The target is the N-terminal domain of a Streptococcus sobrinus protein annotated as a response regulator and propionate catabolism activator. The binder, an antibody Fv, is modelled against a site spanning strands, helices and their connecting loops. All structures and outcomes here come from computation, and no affinity has been measured.

Target sequence: MMPTVKVLGIAPYRELQQSMSEVSKQFPDIEIDTCLANLDSAKEIVKSVSPHQYDAILSRGGTADLIKDMINIPVIDVSISL

Starting antibody: VH: EVQLVESGGVLVKPGGSLKLSCAASGFRFRFYDMSWVRQTPEKRLEWVATISRDGSEIYYTDDVKGRFTVSRDNARNNLFLQMSHLRSEDTGIYYCSRIILAEVFGFWGRGTTLTVSS VL: DIQMTQSPTSLSVSVGETVTITCRISENIENLLAWYQQKEGKSPQLLVYAASFLNDGVPSRFSGSGSGTQYSLKINSLQSEDFGNYYCQHYYDYPLTFGGGTKVEIK

In silico complex, binder last:
């Protein structure tokens, strides 16, 4: 049985939210739930995230930095690319 | 498009048994925690059970522990609720729901009606 | 179990009016609250999660607010398709519980 990777995508604007959803469909072992939030509103959403429900969080920039210390699962900053 | 179709609700006498099914389509079922929620004839909503996407974690409301068993078949995109020792207070419309975030019922099926009566 | 009290139990209102529904909870649930709409003969639909976040596709005339032990759902300029039942739900801890519902009906 192929393992499932469930990801919460916290996007500060709709264009990024849509991109995360589209990327999710290209990978058979990854599913991304998305929400529109940043900074303080993202902190409110992260309070309810558990390892049972999500394996990682995708976020961007300052929001990613802000929430990294709030949760024990990886926070991946999509702003960082080389 | 996301679709959840419940089936199996019928009239059953008290003490009887019944299995409800929920067929899922339009999304990748194996990635989602799922729940059963029922609605009483008085229109109250009551959470019944939650099962994790891999089936490893299962939670029940106290009223149904020992009588109801939730299960899922990820290969066939089905969610099930096996019920036994049915009581009149189990009467209602049973919905399956796809969970989002923590325990938010993001999508709901059409419901199937169970009546427990003499 | 966390107790949830919805008020009012019912409302008779006209199209265009503003409606506020309140959910009071027996303990602080830290904004882990959702609102649902159920139109006559239909299944419930998610309107709001995390107290104030609108679900995708929900009209902006709906808004959620509150904190701690008291939360509200507001419908600005109610439309004919908004009549039905409304429920709050906490997801702070098991068991998950719902408010008793509020029926919003045409005057």
């Amino acid at each position: 049985m192929m393992p499932t990777v469930k990801v919460l995508g916290i996007a500060p604007y709709r264009e990024l939210q849509q991109s995360m959803s589209e990327v999710s469909k290209q990978f058979p072992d990854i599913e991304i739930d998305t929400c529109l939030a940043n900074l303080d509103s993202a902190k409110e959403i992260v309070k309810s995230v558990s390892p049972h429900q999500y394996d990682a969080i995708l976020s961007r920039g300052g929001t990613a930095d802000l929430i990294k210390d709030m949760i024990n699962i990886p926070v991946i900053d999509v702003s960082i690319s080389l | 498009e996301v679709q959840l179709v419940e089936s199996g609700g019928v009239l059953v006498k008290p003490g009887g048994s019944l299995k409800l099914s929920c067929a899922a389509s339009g999304f990748r079922f194996r990635f989602y925690d799922m729940s059963w929620v029922r609605q009483t004839p008085e229109k109250r909503l009551e959470w019944v059970a939650t099962i994790s996407r891999d089936g490893s974690e299962i939670y029940y409301t106290d009223d149904v522990k020992g009588r109801f068993t939730v299960s899922r078949d990820n290969a066939r995109n089905n969610l099930f609720l096996q019920m036994s020792h049915l009581r009149s207070e189990d009467t209602g419309i049973y919905y399956c729901s796809r969970i989002i975030l923590a325990e938010v019922f993001g999508f709901w099926g059409r419901g199937t009606t169970l009546t427990v009566s003499s | 179990d966390i107790q949830m009290t919805q008020s009012p139990t019912s409302l008779s209102v006209s199209v265009g009016e503003t409606v506020t529904i309140t959910c009071r909870i027996s303990e602080n649930i830290e904004n882990l609250l959702a609102w649902y709409q159920q139109k006559e003969g239909k299944s419930p639909q998610l309107l709001v999660y995390a107290a104030s976040f609108l679900n995708d596709g929900v009209p902006s005339r709906f808004s959620g607010s509150g904190s701690g032990t008291q939360y509200s759902l507001k419908i600005n300029s109610l439309q004919s398709e908004d009549f039905g039942n409304y429920y709050c739900q906490h997801y702070y801890d098991y068991p998950l519980t719902f408010g008793g519902g509020t029926k919003v009906e045409i005057k």

Binder residues are marked HC (heavy chain) or LC (light chain), numbered sequentially along each chain. Each trial is compared with the template, meaning the best design so far, which is initially the starting antibody.

## Trial 1

Changing HC phenylalanine 31 to arginine and HC tyrosine 32 to methionine, both in CDR-H1, is predicted to be severely damaging. In the template, HC Phe31 lies against target Thr4, Asp29, Ile30 and Glu31, while HC Tyr32 rests on target Lys6 and hydrogen bonds to Glu31 and Asp33. The variant cannot be placed reliably. Flexible side chains probably substitute poorly for these rings, though the two edits cannot be separated.

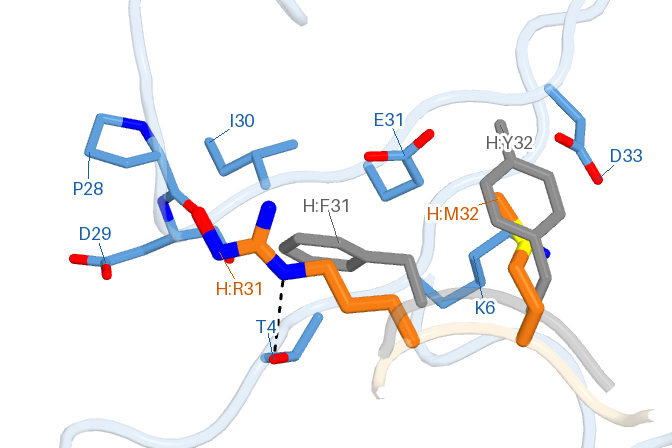
HC Phe31 to Arg and HC Tyr32 to Met near target Thr4, Lys6 and Glu31, with old side chains gray, new ones orange and target residues blue. These views use one predicted model apiece and draw its polar contacts as dashes; a bond that most other predictions lack is treated as absent in the text.

## Trial 2

LC leucine 32 to glutamine (CDR-L1) with LC tyrosine 91 to leucine (CDR-L3) is predicted to be tolerated, without a gain that would replace the template. LC Gln32 trades packing on target Ser48 for a hydrogen bond to the Lys47 backbone, plausibly an even exchange. LC position 91 only grazes target Ser48 with either side chain.

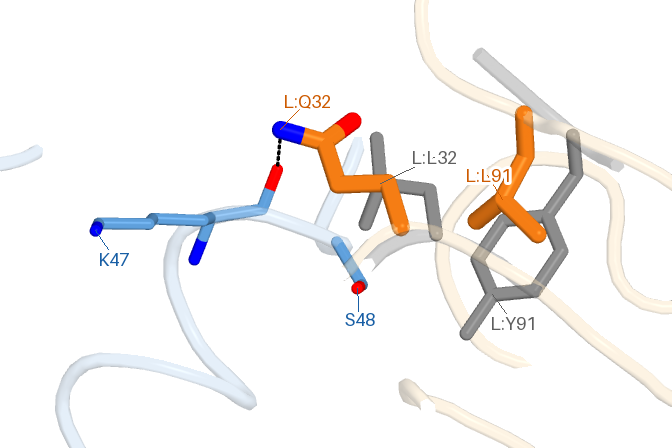
LC Leu32 to Gln and LC Tyr91 to Leu beside target Lys47 and Ser48.

## Trial 3

With HC alanine 102 to serine (CDR-H3) and LC phenylalanine 53 to valine (CDR-L2), the modelled interface improves, and both edits enter the template. HC Ala102 made a backbone hydrogen bond to target Gln53, whereas the serine bonds to the Ser48 backbone and touches Ser50. LC Val53 keeps the ring's contacts with target Ser41 and Ile45, and LC Ala50 now meets target Glu44. The smaller side chain may let this helix sit closer, but either edit could be responsible.

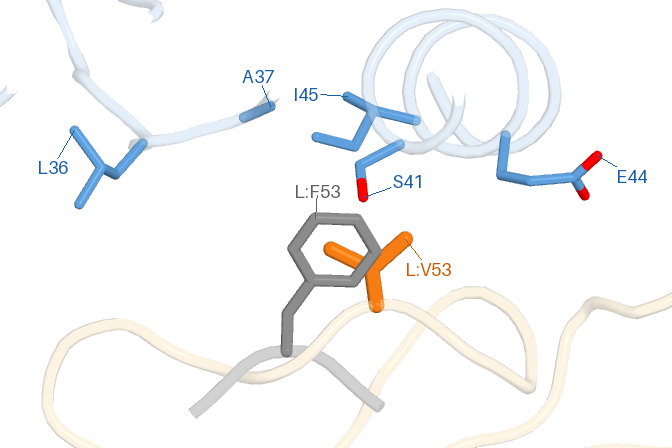
LC Phe53 to Val facing target Ser41, Glu44 and Ile45.

## Trial 4

Predicted affinity decreases sharply with HC phenylalanine 31 to histidine and HC aspartate 33 to glutamate in CDR-H1. HC His31 gains a hydrogen bond to target Glu31 but no longer covers Asp29 and Ile30. HC Glu33 contacts target Gln53 just as the aspartate did, so suspicion falls on the smaller, more polar ring.

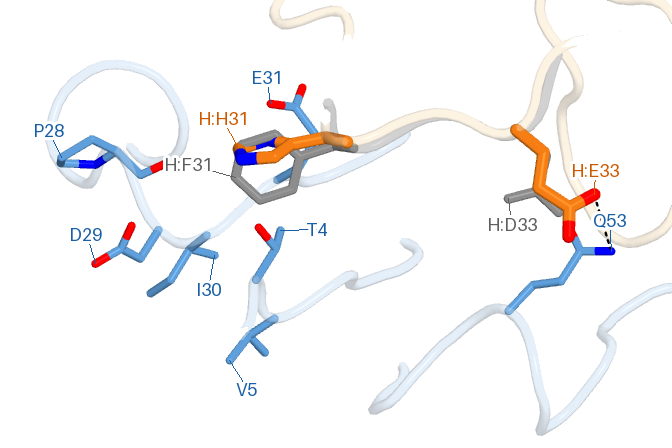
HC Phe31 to His and HC Asp33 to Glu with target Thr4, Ile30, Glu31 and Gln53.

## Trial 5

The variant with HC leucine 101 to asparagine and HC serine 102 to aspartate, in CDR-H3, is much less likely to bind, by the model. HC Leu101 packs against target Leu8 and Ser48, and its backbone bonds to Tyr54. The asparagine barely reaches this largely hydrophobic patch, which should suit an amide poorly. HC Asp102 also loses the serine's bond to the target Ser48 backbone.

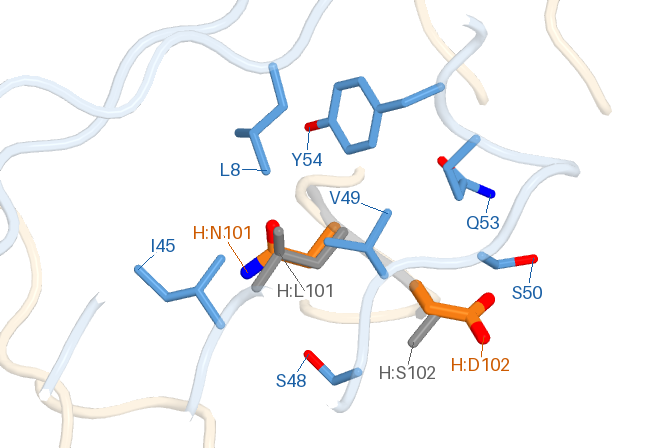
HC Leu101 to Asn and HC Ser102 to Asp among target Leu8, Ser48, Ser50 and Tyr54.

## Trial 6

HC aspartate 33 to serine plus LC alanine 50 to glutamate (CDR-L2) makes the modelled interface deteriorate badly. No dependable pose emerges, so the explanation rests on the template. There, HC Asp33 hydrogen bonds to target Gln53 and LC Ala50 sits against target Glu44. Serine may be too short to keep that bond, and the new glutamate would put two negative charges together.

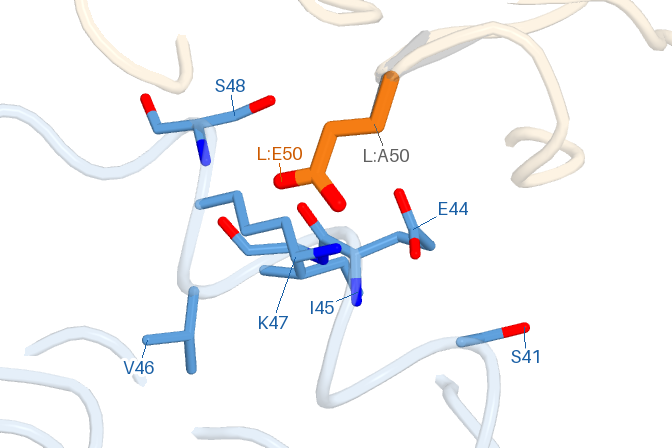
LC Ala50 to Glu near target Glu44 and Ile45, with the variant overlaid on the earlier design's pose.

## Trial 7

Combining HC aspartate 33 to isoleucine with HC leucine 101 to glycine is predicted to be very damaging. The model finds no convincing placement. Isoleucine has no side-chain group to bond with target Gln53, while glycine removes the side chain that meets target Leu8 and probably loosens CDR-H3.

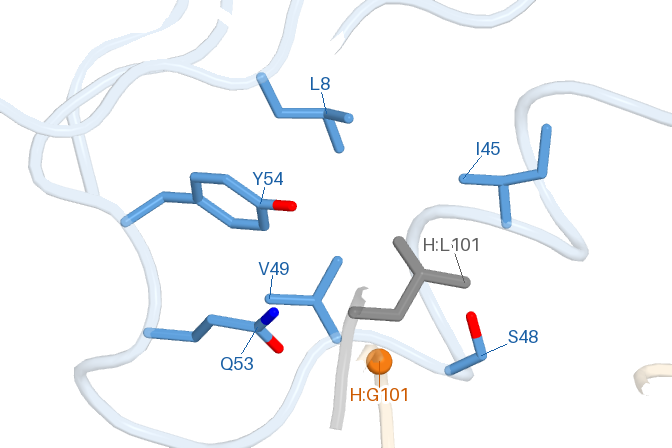
HC Leu101 to Gly near target Leu8, Ile45 and Ser48.

## Trial 8

Predicted affinity increases with HC isoleucine 100 to phenylalanine (CDR-H3) and LC glutamate 30 to aspartate (CDR-L1), and this becomes the template. HC Ile100 only brushed the target, but the ring packs against target Asp33. Next door, HC Leu101 adds contact with target Val49 and a backbone-to-backbone bond with Ser50, although HC Asp33 and HC Ser102 lose side-chain hydrogen bonds. LC position 30 has no steady contact before or after, so better filling by the ring is the likelier cause.

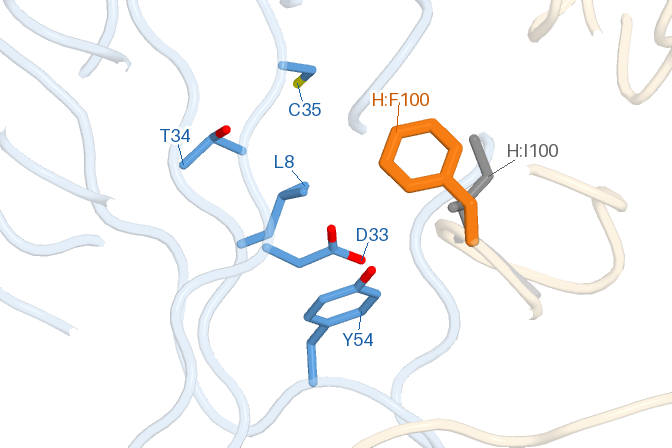
HC Ile100 to Phe beside target Leu8, Asp33 and Tyr54.

## Trial 9

HC aspartate 33 to tyrosine, LC leucine 32 to phenylalanine and LC valine 53 to proline together leave predicted affinity about level, so the template stays. HC Tyr33 keeps contact with target Gln53 and adds a bond to the His52 backbone, while HC Arg53 loses its bonds to target Thr4 and Gln53. LC Phe32 only skims target Ser48, and LC Pro53 keeps target Ile45 while swapping Ser41 for Glu44. Gains and losses may cancel.

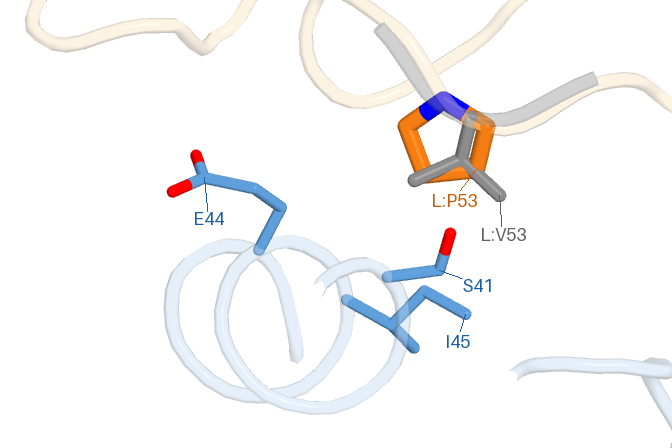
LC Val53 to Pro against target Ser41, Glu44 and Ile45.

## Trial 10

The set of HC arginine 28 to lysine (CDR-H1), HC glutamate 57 to tyrosine (CDR-H2) and LC leucine 32 to lysine is predicted to be advantageous, and all are carried forward. Like the arginine, HC Lys28 bonds to the backbone of target Ser24, Phe27 and Ile30 and forms a salt bridge with Glu31. It gives up a bond to the Ser24 side chain but adds packing on Pro28 and Glu31. HC Phe31 and HC Tyr32 also broaden their contacts.

HC Tyr57 makes no steady contact and LC Lys32 only light ones, so a snugger CDR-H1 is a reasonable guess. The edits also raise the binder's net charge, which could help near acidic target residues.

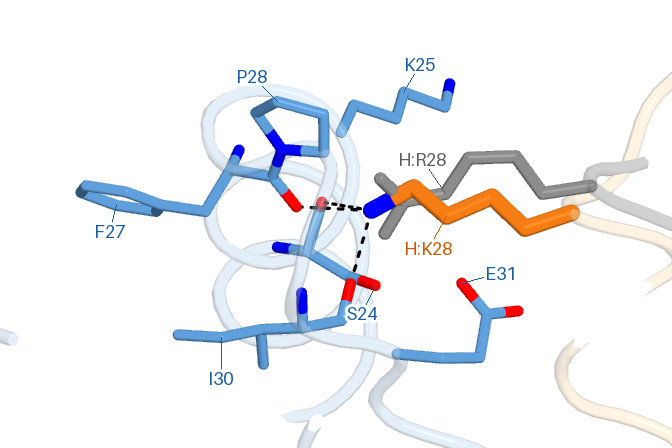
HC Arg28 to Lys among target Ser24, Phe27, Pro28, Ile30 and Glu31.

## Trial 11

With HC phenylalanine 100 to threonine, LC tyrosine 49 to phenylalanine (framework) and LC tyrosine 91 to leucine, predicted affinity decreases steeply. HC Thr100 hardly reaches target Asp33, and HC Leu101 loses its packing on target Ser48 and Val49. LC Phe49 still meets target Ile45. LC Leu91 was tolerated in trial 2, but the tyrosine it replaces now bonds to target Ser48, so that edit may share the blame with the lost HC ring.

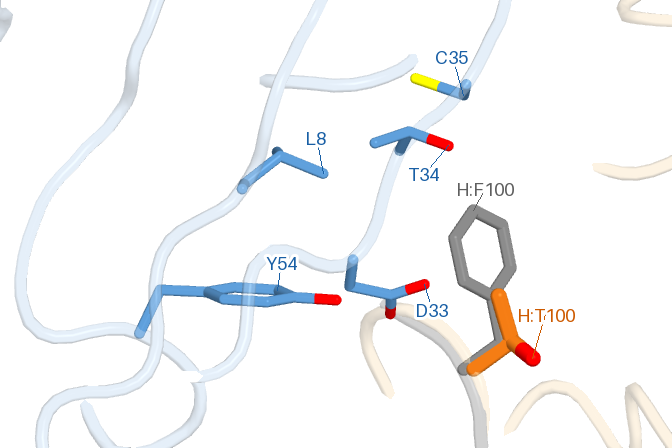
HC Phe100 to Thr near target Leu8, Asp33 and Tyr54.

## Trial 12

HC serine 56 to lysine (CDR-H2) and LC aspartate 93 to lysine (CDR-L3) leave the modelled interface about as good as before, and are not kept. Neither position holds a steady target contact with either residue. Extra positive charge at these sites apparently offers little.

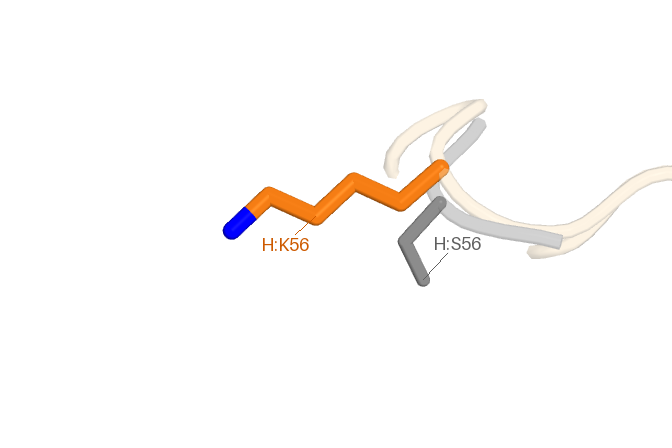
HC Ser56 to Lys, with no target residue close enough to draw.

## Trial 13

The model treats HC valine 104 to isoleucine (CDR-H3) with LC asparagine 55 to histidine (CDR-L2) as neutral, and the template is unchanged. Neither site engages the target steadily before or after, and the contacts gained and lost elsewhere seem to balance.

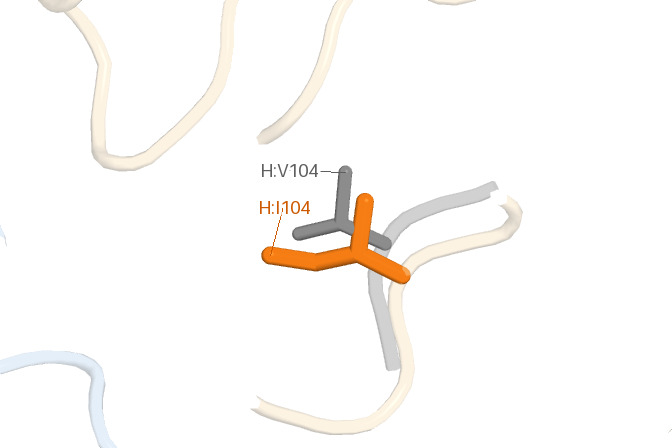
HC Val104 to Ile, with no target residue within drawing range.

## Trial 14

After HC leucine 101 to valine and LC valine 53 to glutamine, the antibody is less likely to bind, by the model. HC Val101 keeps the backbone bonds to target Ser50 and Tyr54 but falls short of Leu8 and Ile45. LC Gln53 preserves the contacts with target Ser41 and Ile45. The lost hydrophobic reach is the more visible explanation.

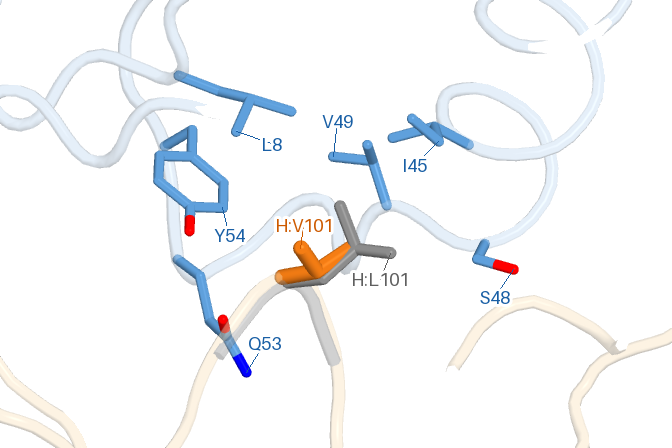
HC Leu101 to Val among target Leu8, Ile45, Val49 and Tyr54.

## Trial 15

The modelled interface deteriorates with HC leucine 101 to tryptophan and HC serine 102 to asparagine. HC Trp101 adds a hydrogen bond to the target Ile45 backbone but loses Leu8. HC Asn102 bonds to target Ser48 and Gln53, which the serine only grazed. However, LC Asn31 and LC Tyr91 lose their bonds to target Glu44 and Ser48, suggesting that the added bulk displaces the light chain.

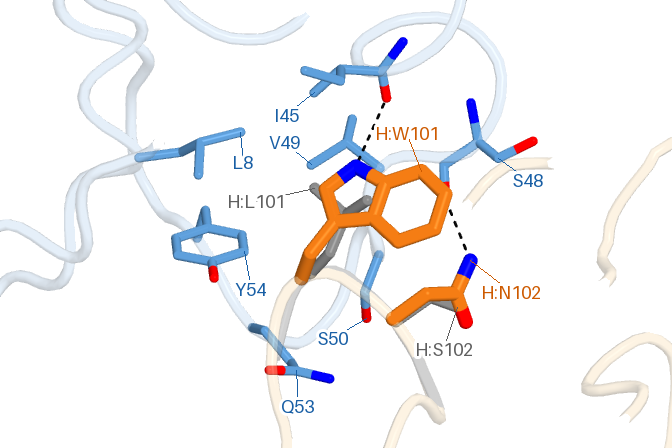
HC Leu101 to Trp and HC Ser102 to Asn with target Leu8, Ile45, Ser48 and Gln53.

## Trial 16

HC isoleucine 99 to threonine (CDR-H3) with LC tyrosine 49 to histidine is predicted to be damaging. HC position 99 still barely contacts target Gln53, and LC position 49 still rests on target Ile45. Both side chains become smaller and more polar, and HC Leu101 loses packing on target Ser48, but the contacts give no clear cause.

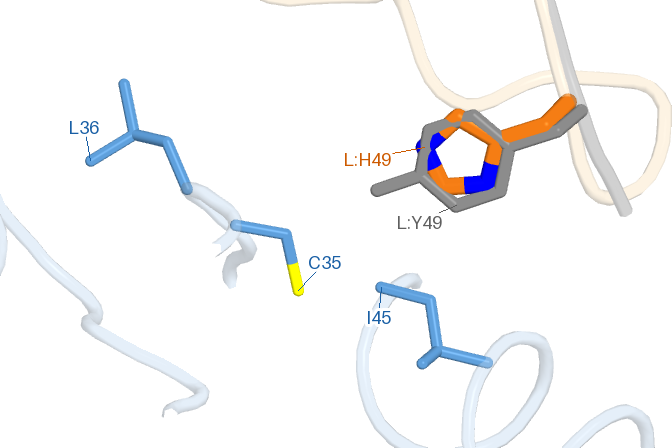
LC Tyr49 to His beside target Cys35, Leu36 and Ile45.

## Trial 17

Predicted affinity decreases heavily with LC alanine 50 to tyrosine and LC valine 53 to isoleucine. LC Ile53 keeps the valine's contacts. LC Tyr50 extends from target Glu44 to Ser48, yet LC Asn31 loses its bond to Glu44. Together with trial 6, this suggests that LC position 50 has little room for a larger side chain.

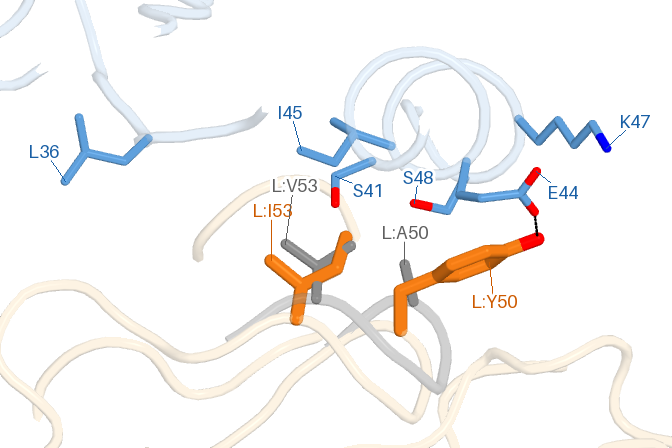
LC Val53 to Ile and LC Ala50 to Tyr along target Ser41, Glu44, Ile45 and Ser48.

## Trial 18

HC tyrosine 32 to phenylalanine with HC phenylalanine 100 to methionine gives a design far less likely to bind, by the model. Without the hydroxyl, HC Phe32 loses the hydrogen bond to target Glu31, and it no longer packs on Asp33. HC Met100 only brushes that same aspartate, and HC Leu101 loses target Val49. Both edits plausibly weaken the hold on this strand.

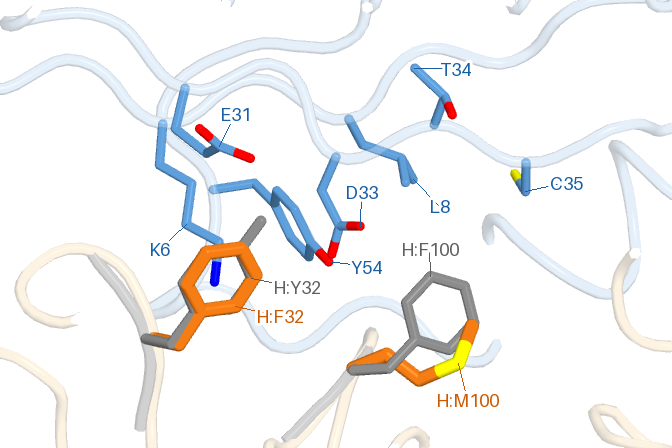
HC Tyr32 to Phe and HC Phe100 to Met near target Lys6, Glu31 and Asp33.

## The final design

The best design is the template from trial 10, with a confidently modelled interface that is predicted to be far better than the starting one. It carries HC Lys28, Tyr57, Phe100 and Ser102, and LC Asp30, Lys32 and Val53.

Final sequence: VH: EVQLVESGGVLVKPGGSLKLSCAASGFKFRFYDMSWVRQTPEKRLEWVATISRDGSYIYYTDDVKGRFTVSRDNARNNLFLQMSHLRSEDTGIYYCSRIFLSEVFGFWGRGTTLTVSS VL: DIQMTQSPTSLSVSVGETVTITCRISENIDNKLAWYQQKEGKSPQLLVYAASVLNDGVPSRFSGSGSGTQYSLKINSLQSEDFGNYYCQHYYDYPLTFGGGTKVEIK

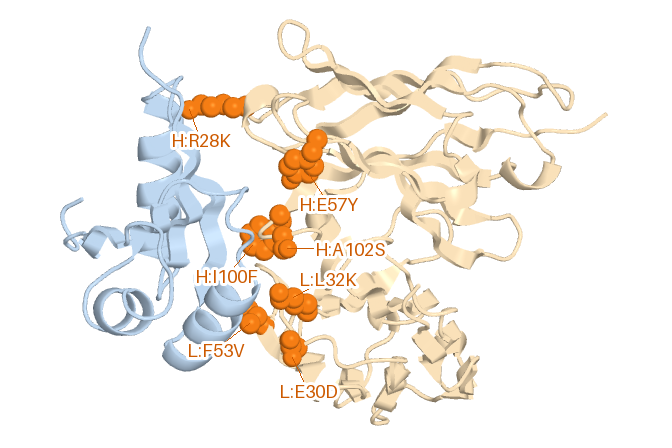
The final complex, with the target pale blue, the binder pale orange and the side chains that differ from the start as orange spheres.

Because edits always came in groups, individual preferences remain inferences. In CDR-H1, the predictions favor a positive side chain at HC 28 for the backbone around target Ser24 to Ile30 and for Glu31. They also favor phenylalanine at HC 31 across the strand edges, and tyrosine at HC 32 with its hydroxyl on target Glu31. In CDR-H3, they favor an aromatic ring at HC 100 against target Asp33, leucine at HC 101 to reach target Leu8, Ile45 and Val49, and probably a small residue at HC 102.

Along the target helix from Ser41 to Ser48, the favored arrangement is tyrosine at LC 49 and LC 91, alanine at LC 50 and a compact side chain at LC 53. LC 32 accepts varied chemistry. The predictions argue against polar, shorter or much bulkier residues at HC 101, against removing the rings at HC 31, 32 and 100, and against bulk or negative charge at LC 50 next to target Glu44.